Scientist: The starting design is an antibody Fv against nucleoside 2-deoxyribosyltransferase from a Nitrososphaerota archaeon.

Target: MKKAYLSVPMIANRSLDRARLLAEVIEEAGYKLASPWVVGPIENPDPRVLNVFLRDRKGAESSDVLVADVSAPSTGVGMEIMAAYLAKKRVVLVAKKGSVVSRMLQHMDGRELIEFEDEESMARQLLTTLRRNAPK

Starting design: VH: QVQLVQSGAEVKKPGASVKVSCKASGYSSSDRQLNWVRQAPGQGLEWMGDINMLIGVTQYDKKFQGRVTMTRDTSISTAYMELSRLRSDDTAVYYCARLPRSFQLGEQEDVWGQGTTVTVSS VL: DIQMTQSPSFLSASVGDRVTITCRASQGIDDYLAWYQQKPEKAPKRLIYAASNLSSGVPSRFSGSGSGTEFTLTISSLQPEDFATYYCQQYYSRPLTFGQGTKLEIK

Modelled complex:
């Protein structure tokens, strides 16, 4: 089964409801979620994780697709996008219409960008995108 | 707390259709996916399919593909399962349920409707 | 599709006994395995999730173990209220599938 790494803001501007919806769409598209902590509680971090950077980098690098919410700036999301990009993995970005998306992401070769007005349209567009093969 | 309340028992003739409703009440951040499971008399549990309550996307077990339709009405938090071209071996109790998701960490809600008995007889 | 095979189909035991029910998946499912208890004319109740995690409100005499393809449900000291049919269920991938069930009866 193919894997998808879900990358979302975990510190500032975290939306657990949006993360869960993105994870649902990822599974509906036939992927396994490679980053389950993004839909889990912050208050109880898994003590078995000794190196968050290594876990997250390896997850992003080794997944078949990275899906990122870039509606708000996040250092971790940016690092994970770059890891997937350098590993030549498919990168799919979702951004709420009206948000300011980094020019680095706007100019990144091969990224697929979904702009959404509401959660339902985000979910539908992501599902359609993930069911397609990556553009060449 | 989340509760699932189903429509009442039905008696149908072979060849007819049945439409069972499942109304969700209470809150849940994980209430978007609703499953339908049936159980024939003296038999085990059989997953029929599920529906995402937000976007309406469905997946059916191939055994029911072409005969089952799952829909929802988000304005009343209600899901529907319609099974057509009924046969006597469709006699069963039909449940709507919240089943575990592989992507979620921690304990997920265990919620089942009370069941709807559908009897198919000539 | 992932087939779930339970054994035994019937189990007869006395109050106080330790009972073990096994479940085998036709392919690896990691730990995406739940155990359910069902009493006559009632909806199933989940006992175990993620192969080994006890659901809230379930007595500690119930435990689950296993990963990959082989799983067990153990009742450490059988009680009169544990009469039921038990099902395993995989949630690794769709279609979701249940084992055929194990009916537990008192001797």

How does it sit?

Colleague: Every structure and binding outcome here is a computer prediction, not a measurement. HC and LC mark the binder's heavy and light chains, each numbered sequentially; residues without a chain label are the target's.

HC F103 lies against a helix carrying E24, E27 and E28, which form salt bridges with HC R32, HC R101 and LC R94, respectively. HC CDR2 reaches another helix around R124, while HC L105 meets P36 and G40.

Scientist: HC S29 has no stable contact, while HC F103 touches A23, E24, E27 and L33. Does the HC S29Y/F103Q variant bind less well than our baseline, the starting design?

Colleague: Yes, far less well, by prediction. No reliable pose emerges. Losing the aromatic ring may be responsible, but the edits aren't separated.

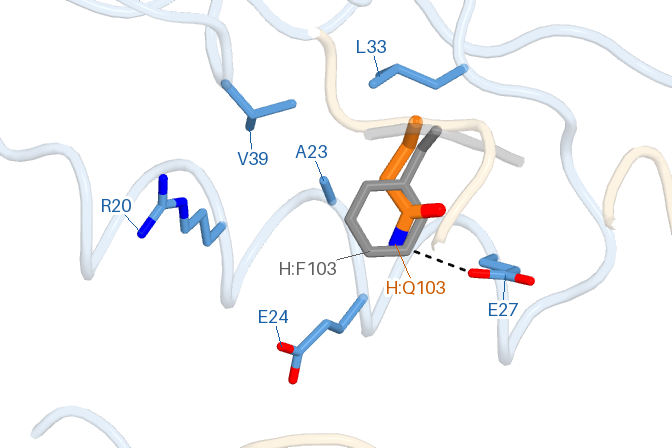
HC F103Q near A23, E24 and L33, with the old side chain gray, the new orange and target residues blue. Throughout, dashed lines are the polar contacts of just the one model drawn; the discussion ignores those that don't recur across predictions.

Scientist: HC R32 touches L21 and pairs with E24. Could HC R32Y/F103L, which also replaces that ring, cost some grip?

Colleague: Yes, the predicted grip loosens greatly, and placement becomes uncertain. The lost charge, the smaller hydrophobic side chain or both could matter.

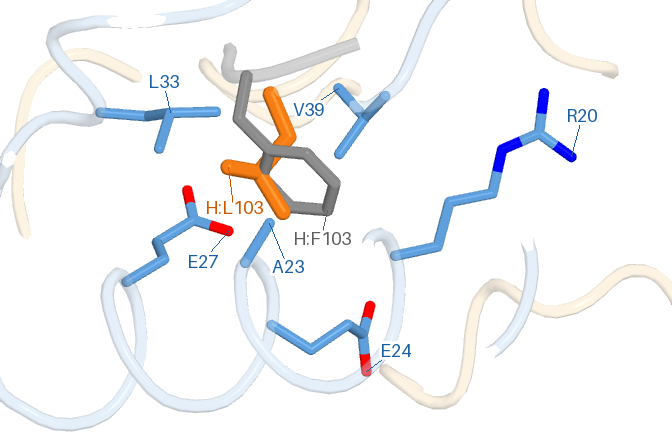
HC F103L beside A23, E24 and L33.

Scientist: HC L105 rests on P36 and G40. Is the binder worse after HC L105I?

Colleague: No, it is predicted to bind about the same, so the baseline stays. Isoleucine, similarly sized and nonpolar, keeps those contacts.

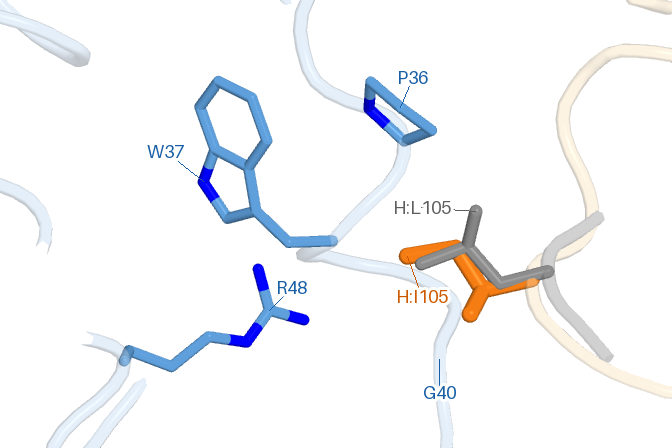
HC L105I near P36 and G40.

Scientist: LC R94 pairs with E28. True or false: the LC R94F variant binds less tightly.

Colleague: True, far less tightly in the prediction. There is no dependable pose, plausibly because phenylalanine cannot complement E28's charge.

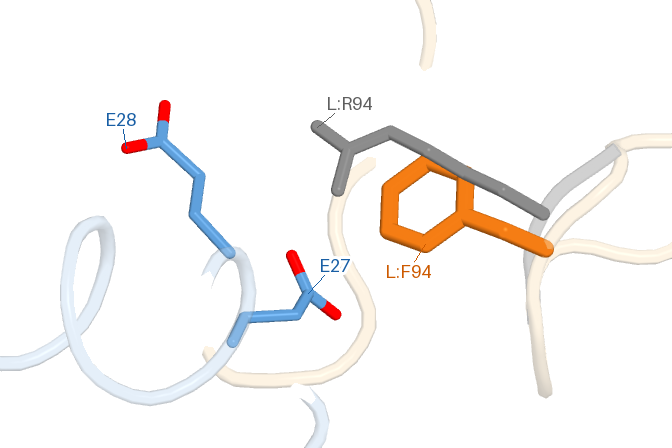
LC R94F beside E27 and E28.

Scientist: HC I55 leans on R124, and HC L105 on P36 and G40. Is HC I55R/L105I beneficial, detrimental or neutral?

Colleague: Strongly detrimental to predicted binding, with no settled pose. HC L105I alone is neutral, implicating the new arginine, whose length or charge may conflict with R124.

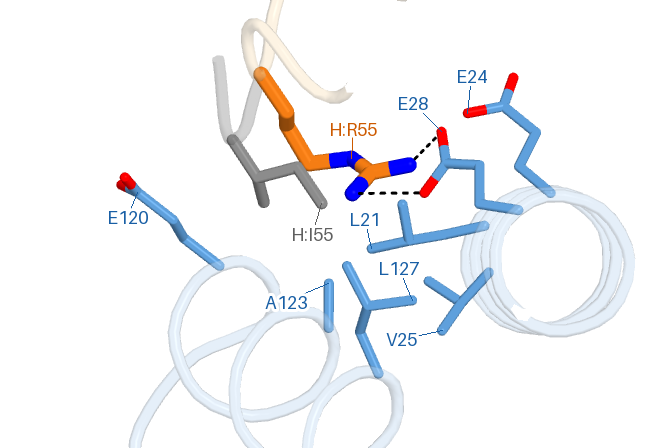
HC I55R near E120, A123 and L127.

Scientist: Does HC I55F, at that same R124 contact, bind less well than the baseline?

Colleague: Yes, predicted binding is far weaker. The binder cannot be placed reliably; perhaps a rigid ring fits poorly against these helices.

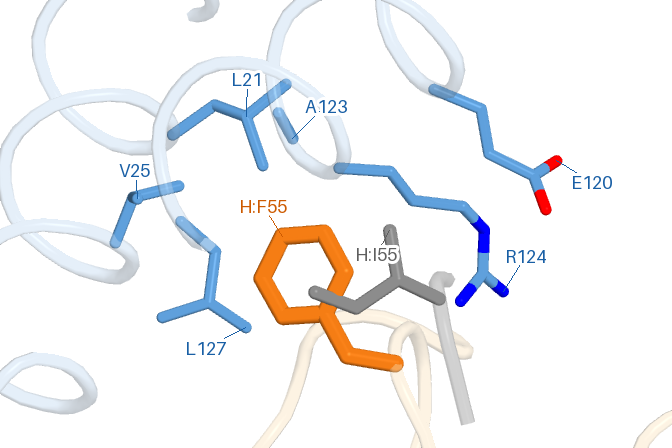
HC I55F near V25, R124 and L127.

Scientist: LC S93 only grazes M1 and K32. Could LC S93G loosen the grip?

Colleague: No, the modelled grip stays about the same, and the baseline keeps serine. Glycine makes no lasting contact, suggesting this side chain contributes little.

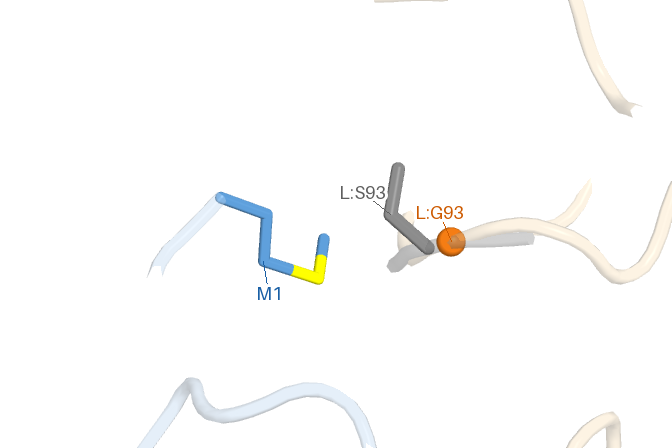
LC S93G near M1.

Scientist: Back at the isoleucine against R124, is the binder worse after HC I55W?

Colleague: Yes, it is predicted to bind far worse, without a credible pose. Arginine, phenylalanine and tryptophan are all larger than isoleucine, so space may be limited.

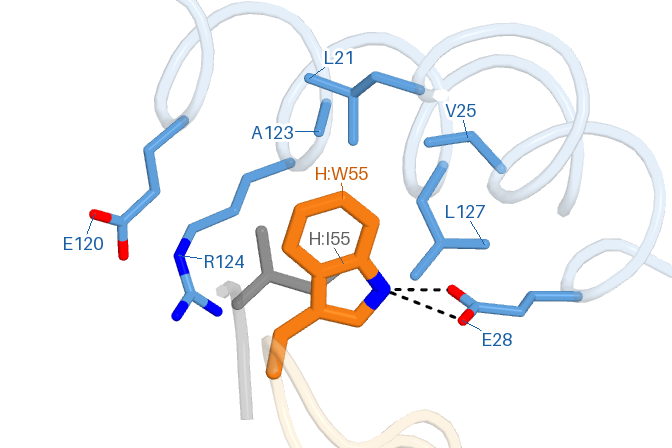
HC I55W near A123, R124 and L127.

Scientist: HC R101, in CDR3, forms a salt bridge with E27. True or false: HC R101Q weakens binding.

Colleague: True, as modelled. Glutamine has no steady partner, and LC R94's bridge to E28 also disappears. HC N52 and HC Q59 gain hydrogen bonds to E28, apparently too little compensation.

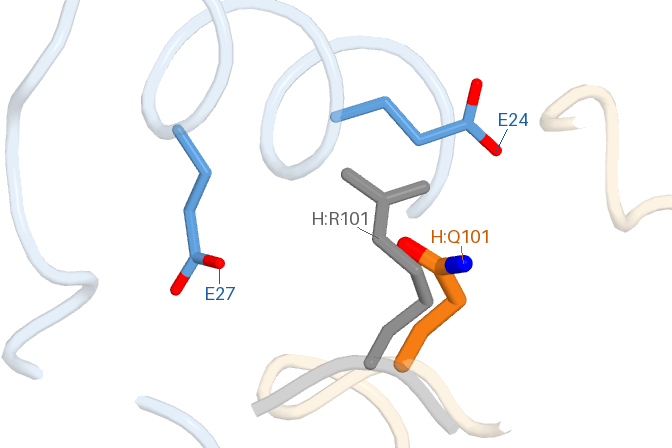
HC R101Q beside E24 and E27.

Scientist: Choose a label for LC R94Q, which replaces E28's salt-bridge partner: beneficial, detrimental or neutral.

Colleague: Severely detrimental in the prediction, leaving the pose unresolved. Neither an aromatic nor a neutral polar residue substitutes, so the positive charge probably matters.

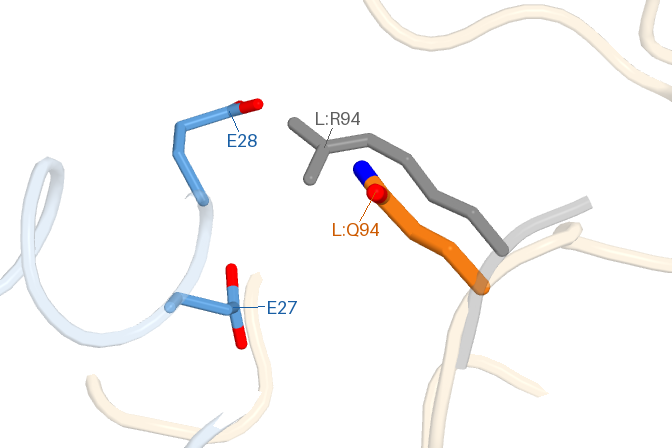
LC R94Q beside E27 and E28.

Scientist: HC G106, in CDR3, has no consistent contact. Does the HC G106Y variant bind less well?

Colleague: No, it is predicted to bind better and becomes the baseline. Tyrosine lies against the loop at G40 and P41. That added packing likely outweighs HC S102's lost hydrogen bond to K32.

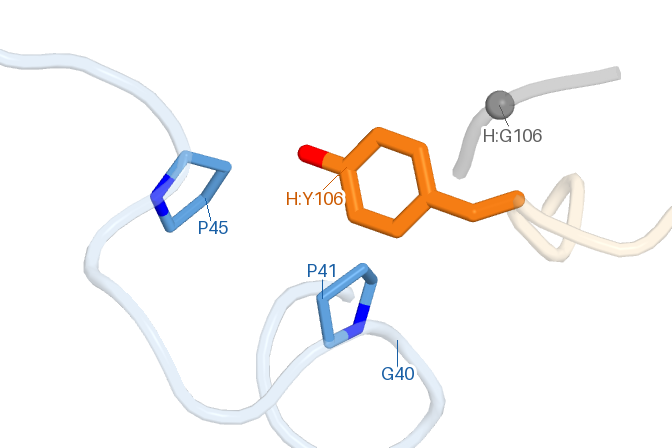
HC G106Y near G40 and P41.

Scientist: HC S102 hydrogen-bonds to E27, and HC F103 covers A23, E24, E27 and L33. Could HC S102N/F103H cost some grip?

Colleague: Yes, the computed grip loosens. Asparagine bonds to E27 through its own backbone, while histidine retains only A23 and L33. Reduced hydrophobic packing may explain it, though either edit could contribute.

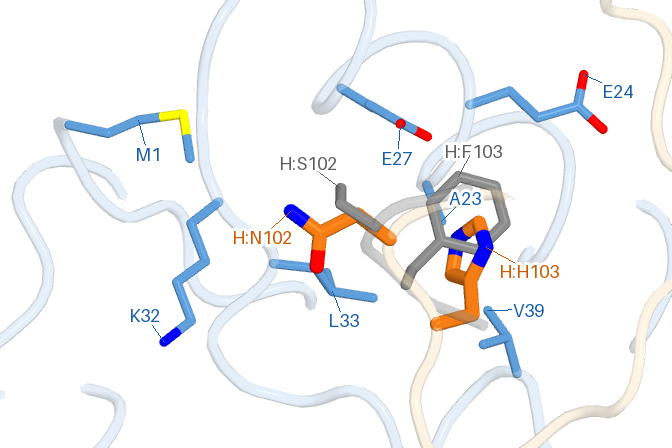
HC S102N/F103H near A23, E27 and L33.

Scientist: LC Y32, in CDR1, rests against K32, and HC S102 bonds to E27. Is the binder worse after HC S102R/LC Y32D?

Colleague: Yes, far worse by prediction, with no trustworthy pose. The charges look complementary, but crowding by arginine or loss of tyrosine's packing might override that.

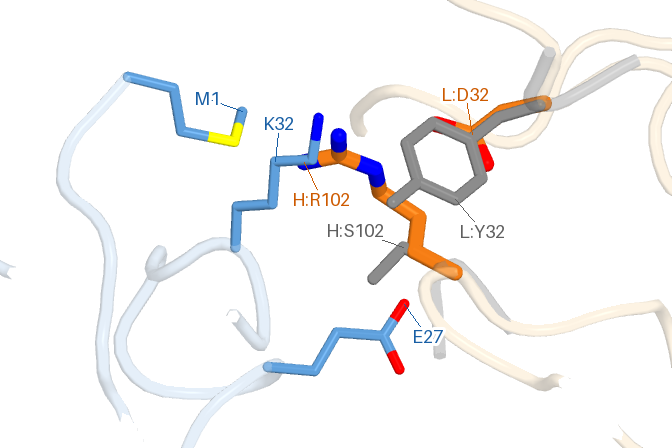
HC S102R/LC Y32D near E27 and K32.

Scientist: HC N52, in CDR2, now only brushes E24. True or false: the HC N52F variant binds less tightly.

Colleague: False; predicted binding tightens, and the edit joins the baseline. The ring spans L21, E24, V25 and E28, probably burying nonpolar surface, including the glutamates' carbon stems. E24's salt bridge shifts from HC R32 to HC R101.

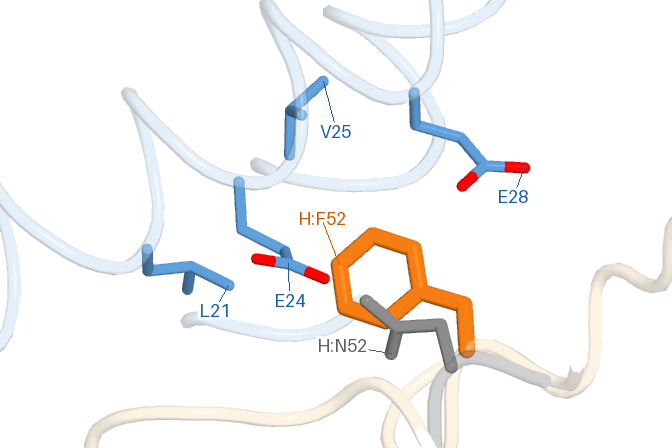
HC N52F beside L21, E24, V25 and E28.

Scientist: In CDR1, HC D31 sits near the like-charged E24, while HC R32 touches L21 and now pairs with E119. Is HC D31Q/R32Q beneficial, detrimental or neutral?

Colleague: Beneficial for predicted binding, so both enter the baseline. HC Q31 skims E24, and HC Q32 contacts L21 and E24, its backbone hydrogen-bonding to the latter. Relieved repulsion and the new bond may both help; their shares are unknown.

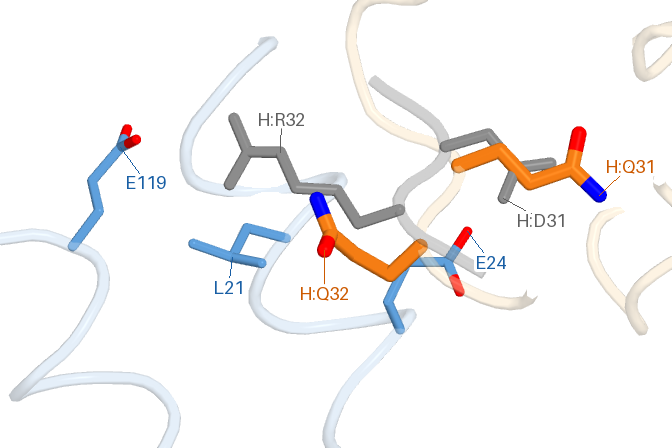
HC D31Q/R32Q near L21, E24 and E119.

Scientist: HC Q33 hardly reaches E24, while HC S102 bonds to E27 and touches K32. Does the HC Q33N/S102P variant bind less well?

Colleague: Yes, less well as computed. Asparagine only grazes E24 and E28, and proline meets E27 without a hydrogen bond. Losing that bond is a plausible cause, though not isolated.

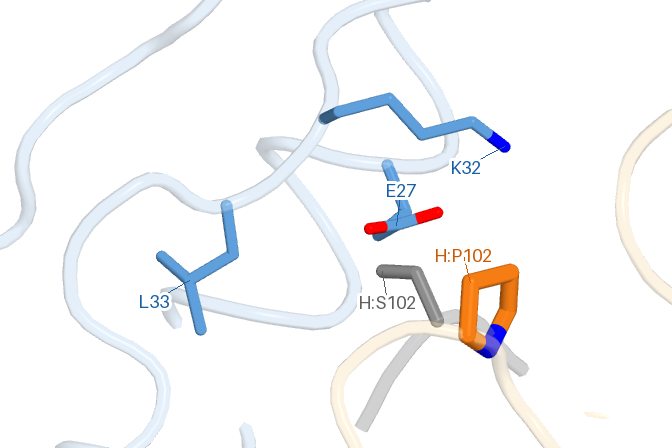
HC S102P near E27 and K32.

Scientist: HC F52 covers L21, E24, V25 and E28, and LC Y32 meets K32. Could HC F52Y/LC Y32F cost some grip?

Colleague: Yes, the predicted grip loosens sharply. HC Y52 loses L21, LC F32 scarcely reaches K32, and HC Q32 lets go of E24. Adding one hydroxyl or removing the other may disturb the fit.

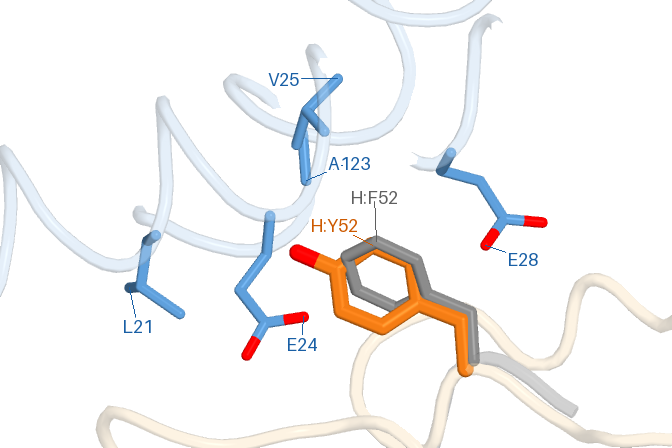
HC F52Y beside L21, E24, V25 and E28.

Scientist: Which design is best overall?

Colleague: The one carrying HC D31Q/R32Q/N52F/G106Y. It is predicted to bind far better than the start, with a confidently modelled interface.

Final design: VH: QVQLVQSGAEVKKPGASVKVSCKASGYSSSQQQLNWVRQAPGQGLEWMGDIFMLIGVTQYDKKFQGRVTMTRDTSISTAYMELSRLRSDDTAVYYCARLPRSFQLYEQEDVWGQGTTVTVSS VL: DIQMTQSPSFLSASVGDRVTITCRASQGIDDYLAWYQQKPEKAPKRLIYAASNLSSGVPSRFSGSGSGTEFTLTISSLQPEDFATYYCQQYYSRPLTFGQGTKLEIK

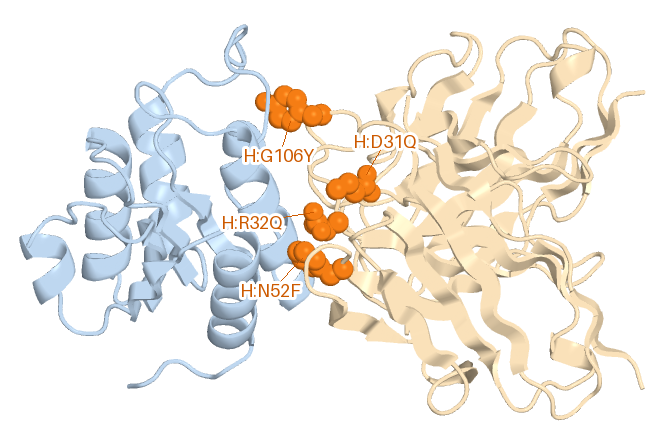
The final complex, with the target pale blue, the binder pale orange and side chains changed from the start as orange spheres.

Scientist: What does this target want from a binder?

Colleague: The predictions favor aromatic packing: phenylalanines at HC 52 and HC 103 on the acidic helix, and tyrosine at HC 106 on the V39 to P41 stretch. They favor arginines at HC 101 and LC 94 to pair with that helix's glutamates.

On evidence from combined edits only, as for HC F103, they also favor neutral glutamines at HC 31 and HC 32, a small hydrogen-bonding serine at HC 102, and tyrosine at LC 32 against K32. LC 93 tolerates glycine, and HC 105 takes leucine or isoleucine.

They argue against enlarging HC I55, neutralizing HC R101 or LC R94, and, more tentatively, giving up existing packing for charges that merely look complementary.